# Designing a minibinder against copper homeostasis protein cutC homolog

The target is copper homeostasis protein cutC homolog from Ecdysozoa, possibly a single domain of it.

Target sequence: MSARLEICVDSYESAVNAVNGGANQLEVCSALTLGGLTPSIGLVRRLRASYPNMPLFVLIRPRNGDFIYTKEEVDVMLEDLRVMKSIGVAGFVFGIMNK

Starting binder: MLFRHGVGEFTIEVKGKDFDFEKTLKKIKELYEKYNPKAVDLVIYDDDIDFDKIFEIVKKLGKEGYLVFVAIFLDEKYYTNTIINKKYEELFLN

The two are predicted to dock like this:
Amino acid sequence: MSARLEICVDSYESAVNAVNGGANQLEVCSALTLGGLTPSIGLVRRLRASYPNMPLFVLIRPRNGDFIYTKEEVDVMLEDLRVMKSIGVAGFVFGIMNK
Amino acid sequence: MLFRHGVGEFTIEVKGKDFDFEKTLKKIKELYEKYNPKAVDLVIYDDDIDFDKIFEIVKKLGKEGYLVFVAIFLDEKYYTNTIINKKYEELFLN
Repeated sequence: MSARLEICVDSYESAVNAVNGGANQLEVCSALTLGGLTPSIGLVRRLRASYPNMPLFVLIRPRNGDFIYTKEEVDVMLEDLRVMKSIGVAGFVFGIMNK
Repeated sequence: MLFRHGVGEFTIEVKGKDFDFEKTLKKIKELYEKYNPKAVDLVIYDDDIDFDKIFEIVKKLGKEGYLVFVAIFLDEKYYTNTIINKKYEELFLN
């Protein structure tokens, strides 16, 4: 089985370029200069509509910094995850770490 | 990007409907005690996933001090254990 090429993108333009460049799936983020944050709903909805056969994996990361989240921050992550699921994405990625 | 499965030295794979918080936490603790890995990947798949249960483990793992990368595949047809992940800039500027 050949490997799948997943390209991280953080804008509509970078996503278009990634698809044209042969991506098999996209990791959709915002602010890749910060290592990636949760993308806007708008970006994900437009990519879902423009590329109905492209698997989209959404990064769930509510802030820059470490991965040690408070209860409130985890609740934000859960809210974002449920909204993105409703759009029809293929999955999610995130990290977790204690202090 | 840093937050995808395939980064950890060990991978735990489980269907969402079979996800058991205590069993999963126990496995992660055992891997850390025995091998002291940099990170563990937790891969959860199938469309029958209880997100509240998954985020219970997220909160608990944070308290226990383990670095875990979680990947959720909403349909097992999307699952693959061989993923090359590239930033757009890396691919198109070199």

Nothing here has been measured: every structure and outcome comes from computational prediction.

## 1. K63E+T80I

Q: Would the binder swaps K63E+T80I be expected to mature affinity?

A: No, predicted affinity erodes. Binder E63 forms a backbone hydrogen bond to target N98, which K63 only grazes, and I80 reaches target Q25 as well as R4. Binder Y88, however, loses its hydrogen bond to target N17. Neither loop swap can be blamed individually. The starting design remains the template, the best design so far, on which each variant is built.

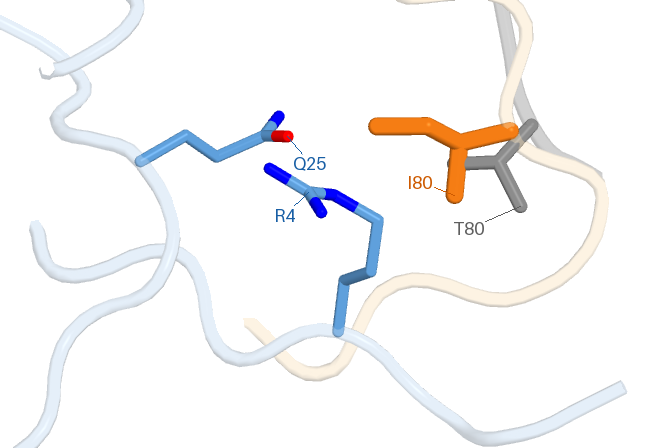
T80I beside target R4 and Q25, with the old side chain gray, the new one orange and target residues blue. Each close-up shows one of several predicted models, with close polar atoms joined by dashes; the text follows the consensus of the predictions, so the two can differ.

## 2. L74D

Q: Up, down or flat: where does L74D send predicted binding?

A: Far down. Binder L74 sits in a loop, nestled against target K85, V89, A90, G91 and F92. With aspartate, no reliable bound arrangement emerges, plausibly because burying a charge in this largely nonpolar pocket is costly.

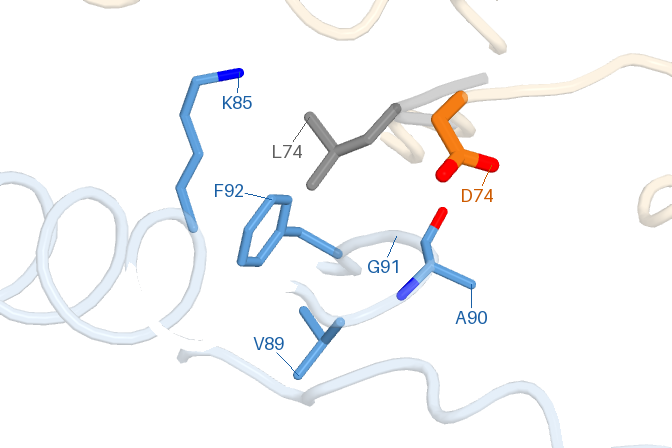
L74D with target K85, V89, A90, G91 and F92.

## 3. V68I+N81D

Q: How does V68I+N81D fare against the target, compared with the template?

A: It fares better in the prediction and becomes the template. Binder strand position 68 keeps its backbone hydrogen bond with target I96, and loop position 81 still makes no lasting contact. Elsewhere, binder K87 gains a salt bridge to target E27, while binder K86 loses its backbone bonds to target E6 and C8. The contacts do not reveal which swap helps.

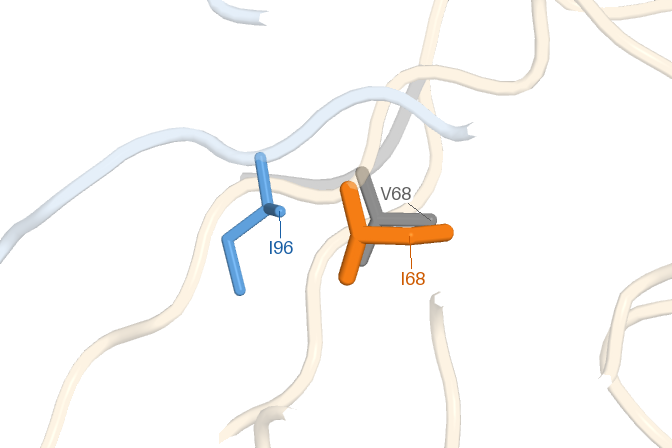
V68I beside target I96.

## 4. I72L

Q: Does I72L count as an affinity-maturing swap in the prediction?

A: No, modelled affinity falls. Either side chain at this binder strand position touches target F92, and the backbone bond survives. Farther away, binder K87 loses its salt bridge to target E27. Isoleucine branches next to the backbone, which suits strands, so leucine may support this one less well.

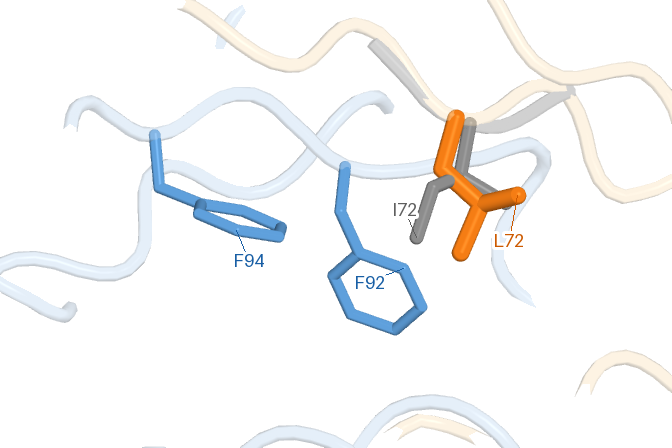
I72L with target F92 and F94.

## 5. F55D+L74I

Q: Is computed binding up, down or flat with F55D+L74I?

A: Sharply down. From the binder's second helix, F55 covers a hydrophobic patch of target V74, M77, L78, L81, F94 and I96, whereas aspartate merely brushes V74. Binder I74 retains only target A90 from the leucine's pocket. Both swaps shed nonpolar contact, so either could account for the drop.

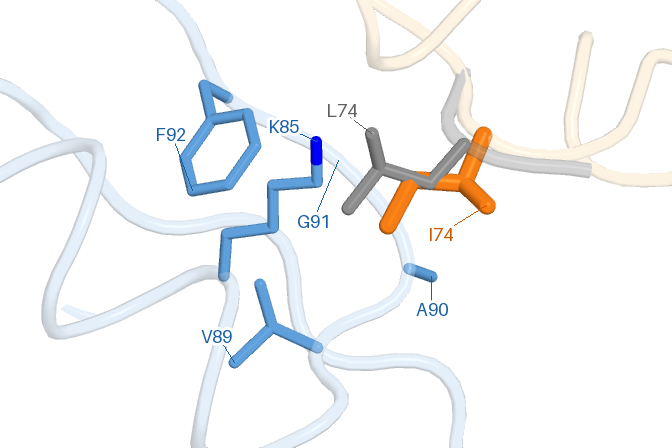
L74I among target K85, V89, A90, G91 and F92.

## 6. F51W+F55Y

Q: How does F51W+F55Y compare with the template?

A: It is predicted to fare worse. Binder F51 lies against target L81, R82, K85 and F92, but tryptophan meets V74 and L78 instead. Binder Y55 keeps only target V74, and the salt bridge from binder D52 to target R82 breaks. The larger, more polar rings together seem to unseat this helix.

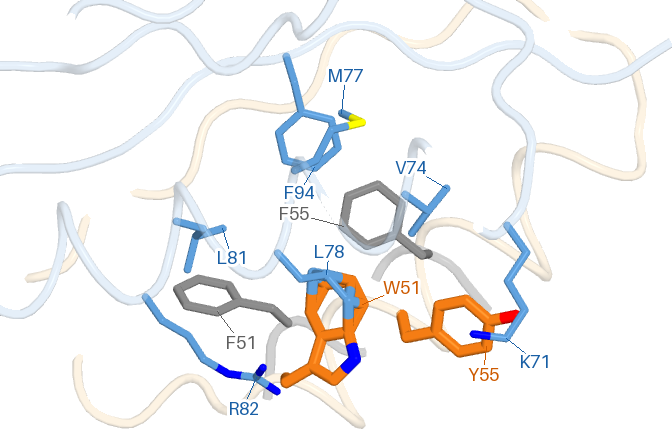
F51W+F55Y facing target V74, M77, L78, L81, R82 and F94.

## 7. L61M+V70L

Q: Should we expect L61M+V70L to mature affinity?

A: No, computed affinity declines. Binder helix residue L61 touches target N98, while methionine finds no steady partner. On the binder strand, L70 preserves valine's packing and backbone bond with target F94, but binder F51 loses target R82 and F92. The pair may disturb how the helix sits, though their effects cannot be separated.

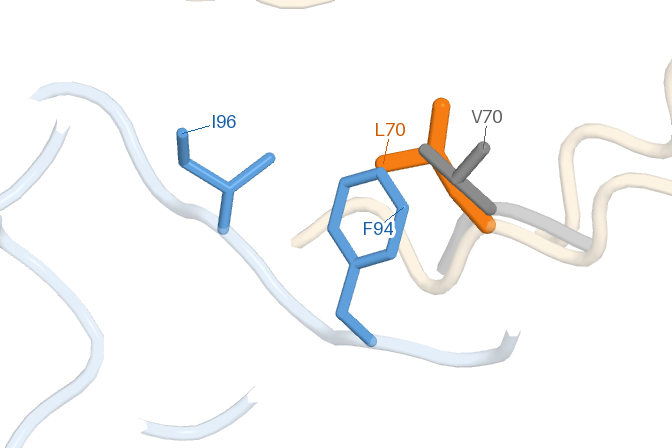
V70L near target F94 and I96.

## 8. V58A

Q: Up, down or flat: what does V58A do to modelled binding?

A: Up, and V58A joins V68I+N81D in the template. In the binder's second helix, alanine stays against target I96 but gives up valine's contact and backbone bond with target N98. Those losses do not explain a gain. Alanine favors helices more than valine does, which may help this one settle.

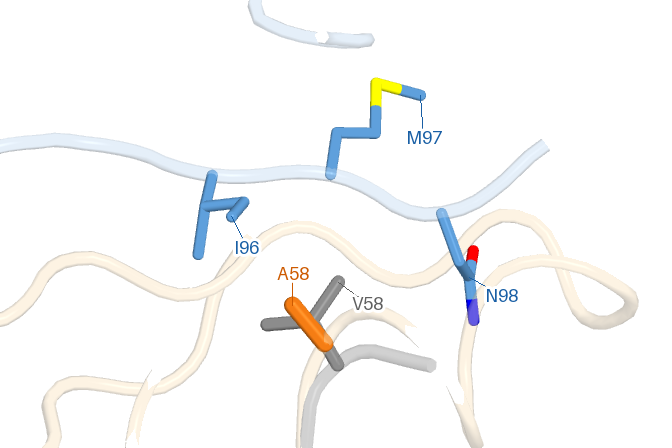
V58A with target I96, M97 and N98.

## 9. L74I

Q: How does L74I fare on its own against the template?

A: Far worse, by prediction. Isoleucine keeps the backbone bond to target A90 and still touches A90 and F92, but loses K85, V89 and G91. The two side chains have the same size and similar hydrophobicity, so shape is the likely cause: leucine branches farther out and seems to fill the pocket better.

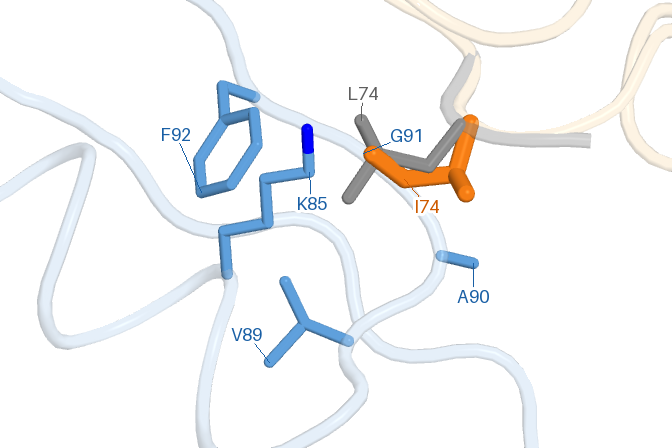
L74I beside target K85, V89, A90, G91 and F92.

## 10. F10V+I28V

Q: Would F10V+I28V be predicted to mature affinity?

A: No, predicted affinity erodes badly. Binder positions 10 and 28, in the first strand and first helix, hold no steady target contact before or after. Yet binder I54 loses target F94, and binder F55 loses target I96. Shrinking both side chains may loosen the binder's own core and shift the interface indirectly.

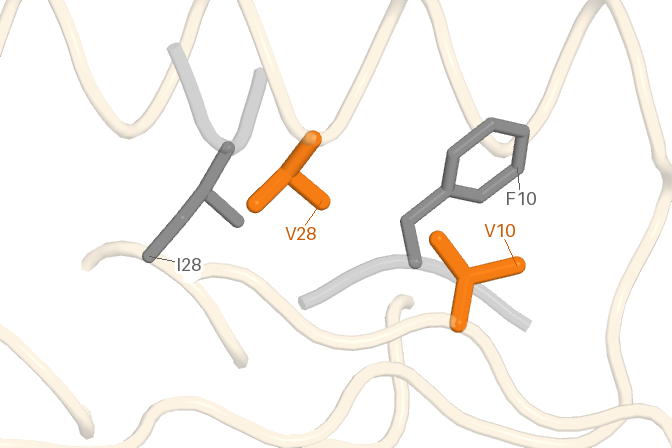
F10V+I28V, with no target residue near enough to draw.

## 11. L2M+L74V

Q: Does L2M+L74V move predicted binding up or down, or leave it flat?

A: Steeply down. Binder loop residue M2 picks up a contact with target C8, but valine at binder position 74 reaches only target A90. Although the swaps are not separated here, the underfilled pocket echoes L74I and is the likelier cause.

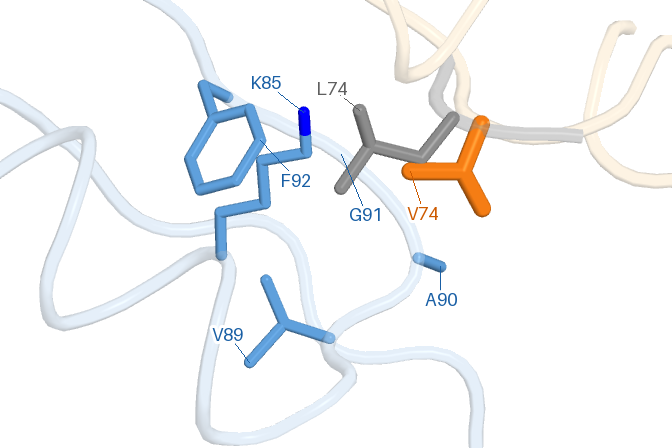
L74V with target K85, V89, A90, G91 and F92.

## 12. G62A+I72L

Q: Briefly, how does G62A+I72L fare beside the template?

A: It fares worse in the model. Binder helix residue G62 hardly reaches target N98, while alanine bonds to its backbone and touches I96 and M97. Binder L72 adds target F94. Against these gains, binder Y66 loses its own backbone bond to target N98, and binder I54 loses F94, so the new contacts may simply displace old ones.

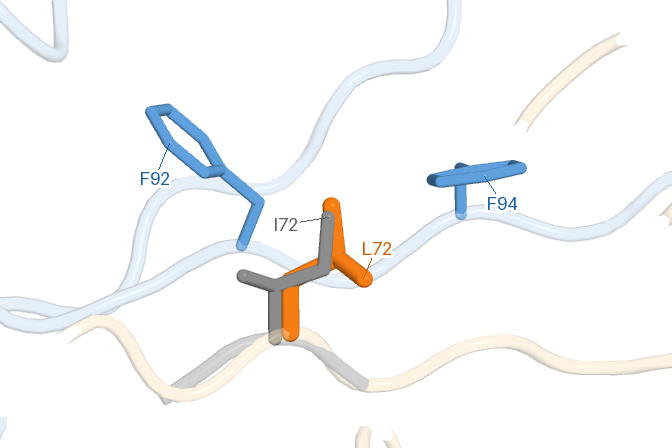
I72L next to target F92 and F94.

## 13. I72L+Y78I

Q: Is I72L+Y78I expected to be affinity-maturing?

A: No, modelled affinity drops a long way. Binder L72 still pairs with target F92. Binder loop residue Y78 spans target P55 and A90, whereas isoleucine reaches only P55, and binder L74 slips from target K85. The fall exceeds that for I72L on an earlier template, suggesting that the aromatic ring matters, though Y78I is not isolated.

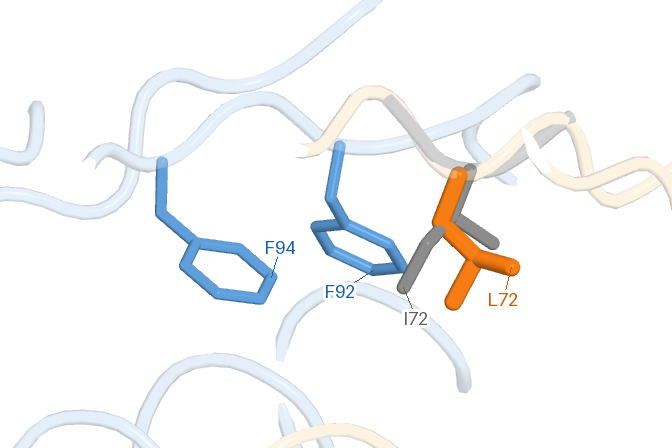
I72L alongside target F92 and F94.

## 14. I72L

Q: Up, down or flat: how does I72L alone affect computed binding now that the template carries A58?

A: Down. The backbone bond and packing with target F92 persist, but binder F51 loses its hold on that same residue. Leucine falls short on both templates, consistent with this strand position preferring isoleucine's shape.

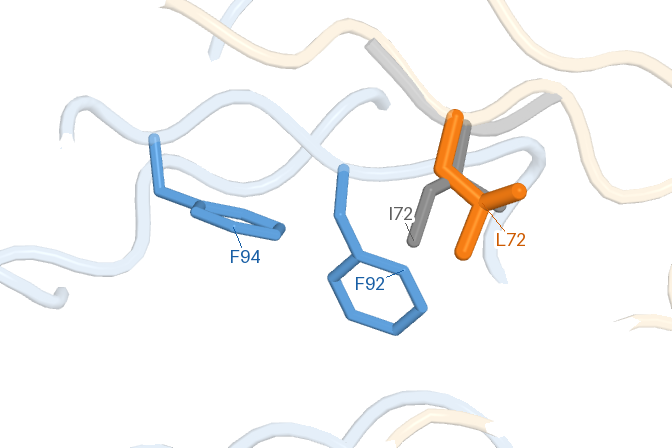
I72L shown with target F92 and F94.

## 15. F19L

Q: How does the F19L variant fare relative to the template?

A: It is computed to fare worse. Neither residue at this binder loop position steadily touches the target, so local contacts offer no explanation. Binder D52, I54 and Y66 lose contacts with target L78, F94 and N98 respectively, perhaps through a change in the binder's fold.

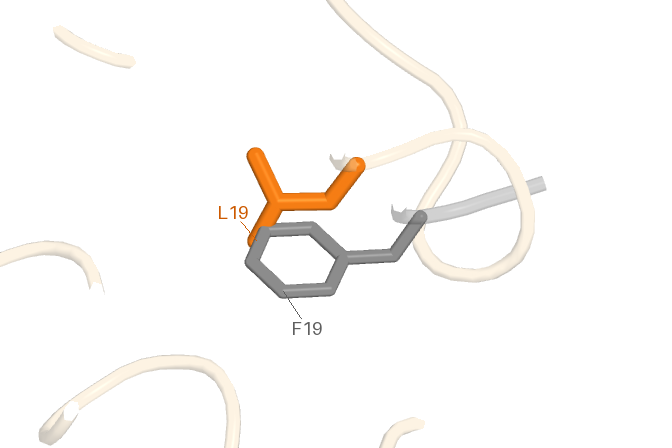
F19L, with no target residue close enough to show.

## 16. K59L+G62A

Q: Would the prediction class K59L+G62A as affinity-maturing?

A: No, expected affinity falls heavily. Unlike lysine, binder L59 engages target V74 and I96, while binder A62 meets target M97 and bonds to the backbone of N98. Binder D52, I54 and Y66 all lose contacts, so these additions may pull the second helix out of its preferred position.

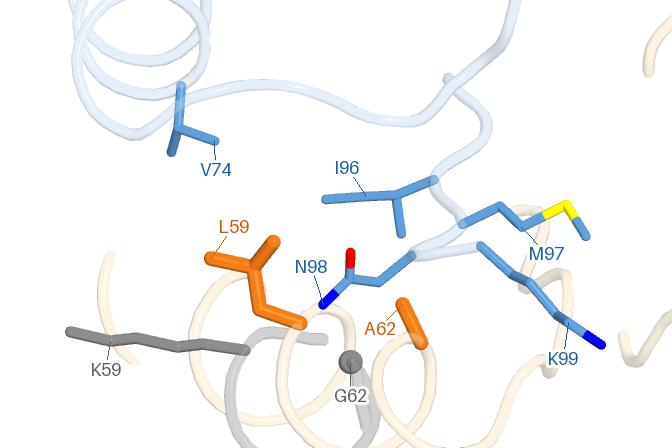
K59L+G62A near target V74, I96, M97, N98 and K99.

## 17. K59L

Q: With K59L alone, is predicted binding up, down or flat?

A: Down, though less than when G62A accompanies it. Leucine gives this binder helix position a contact with target V74, but binder F51, D52 and I54 lose target F92, L78 and F94 respectively. A new hydrophobic contact apparently comes at the expense of the helix's existing fit.

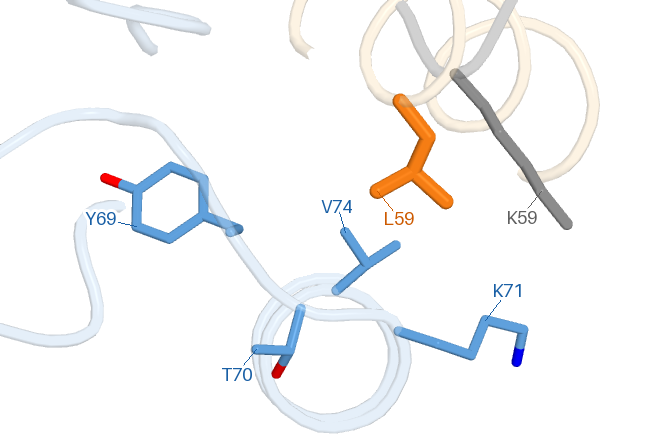
K59L with target Y69, T70, K71 and V74.

## 18. F73D

Q: How does F73D fare compared with the template?

A: Much worse, as modelled. Binder strand residue F73 rests against target F57. Aspartate still touches that ring, but a charged carboxylate is probably a poor substitute for an aromatic partner. Binder L74 also loses target K85, and the template stands.

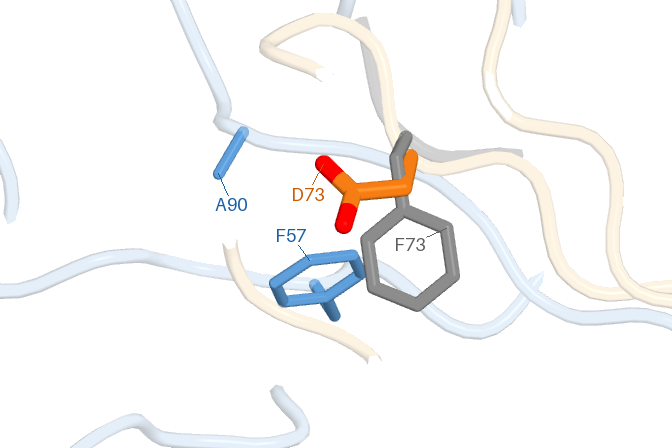
F73D beside target F57 and A90.

## The resulting design and what the target wants

The best design carries V58A+V68I+N81D and is predicted to bind far better than the starting binder, with a confidently modelled interface.

Final binder: MLFRHGVGEFTIEVKGKDFDFEKTLKKIKELYEKYNPKAVDLVIYDDDIDFDKIFEIAKKLGKEGYLIFVAIFLDEKYYTDTIINKKYEELFLN

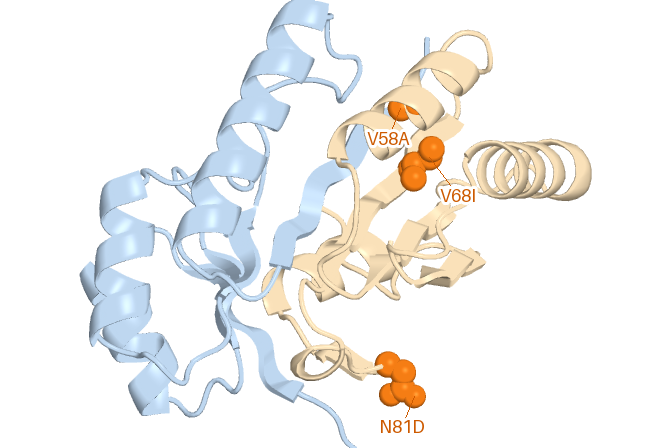
The whole final complex, with the target pale blue, the binder pale orange and the side chains changed by V58A+V68I+N81D as orange spheres.

The predictions favor a binder that pairs its strands with the target's. Binder I68, V70 and I72 bond backbone to backbone with target I96, F94 and F92, and binder T82 and I84 do so along target R4 and E6. Salt bridges link binder D52 to target R82 and binder K87 to target E27.

Around that framework, they favor closely fitted hydrophobic side chains on the binder: leucine at 74 for the pocket around target A90 and F92, isoleucine at 72, and phenylalanine at 73 against target F57. Alanine is preferred to valine at 58. With less certainty, because the swaps come in pairs, they favor phenylalanines at 51 and 55 against the target helix, tyrosine at 78, and I68 together with D81.

The predictions argue against aspartate at the binder's hydrophobic contacts, branching next to the backbone at 74, and leucine at 59, especially alongside alanine at 62. They also disfavor trimming binder F19, or F10 and I28 together, even though these lie away from the target.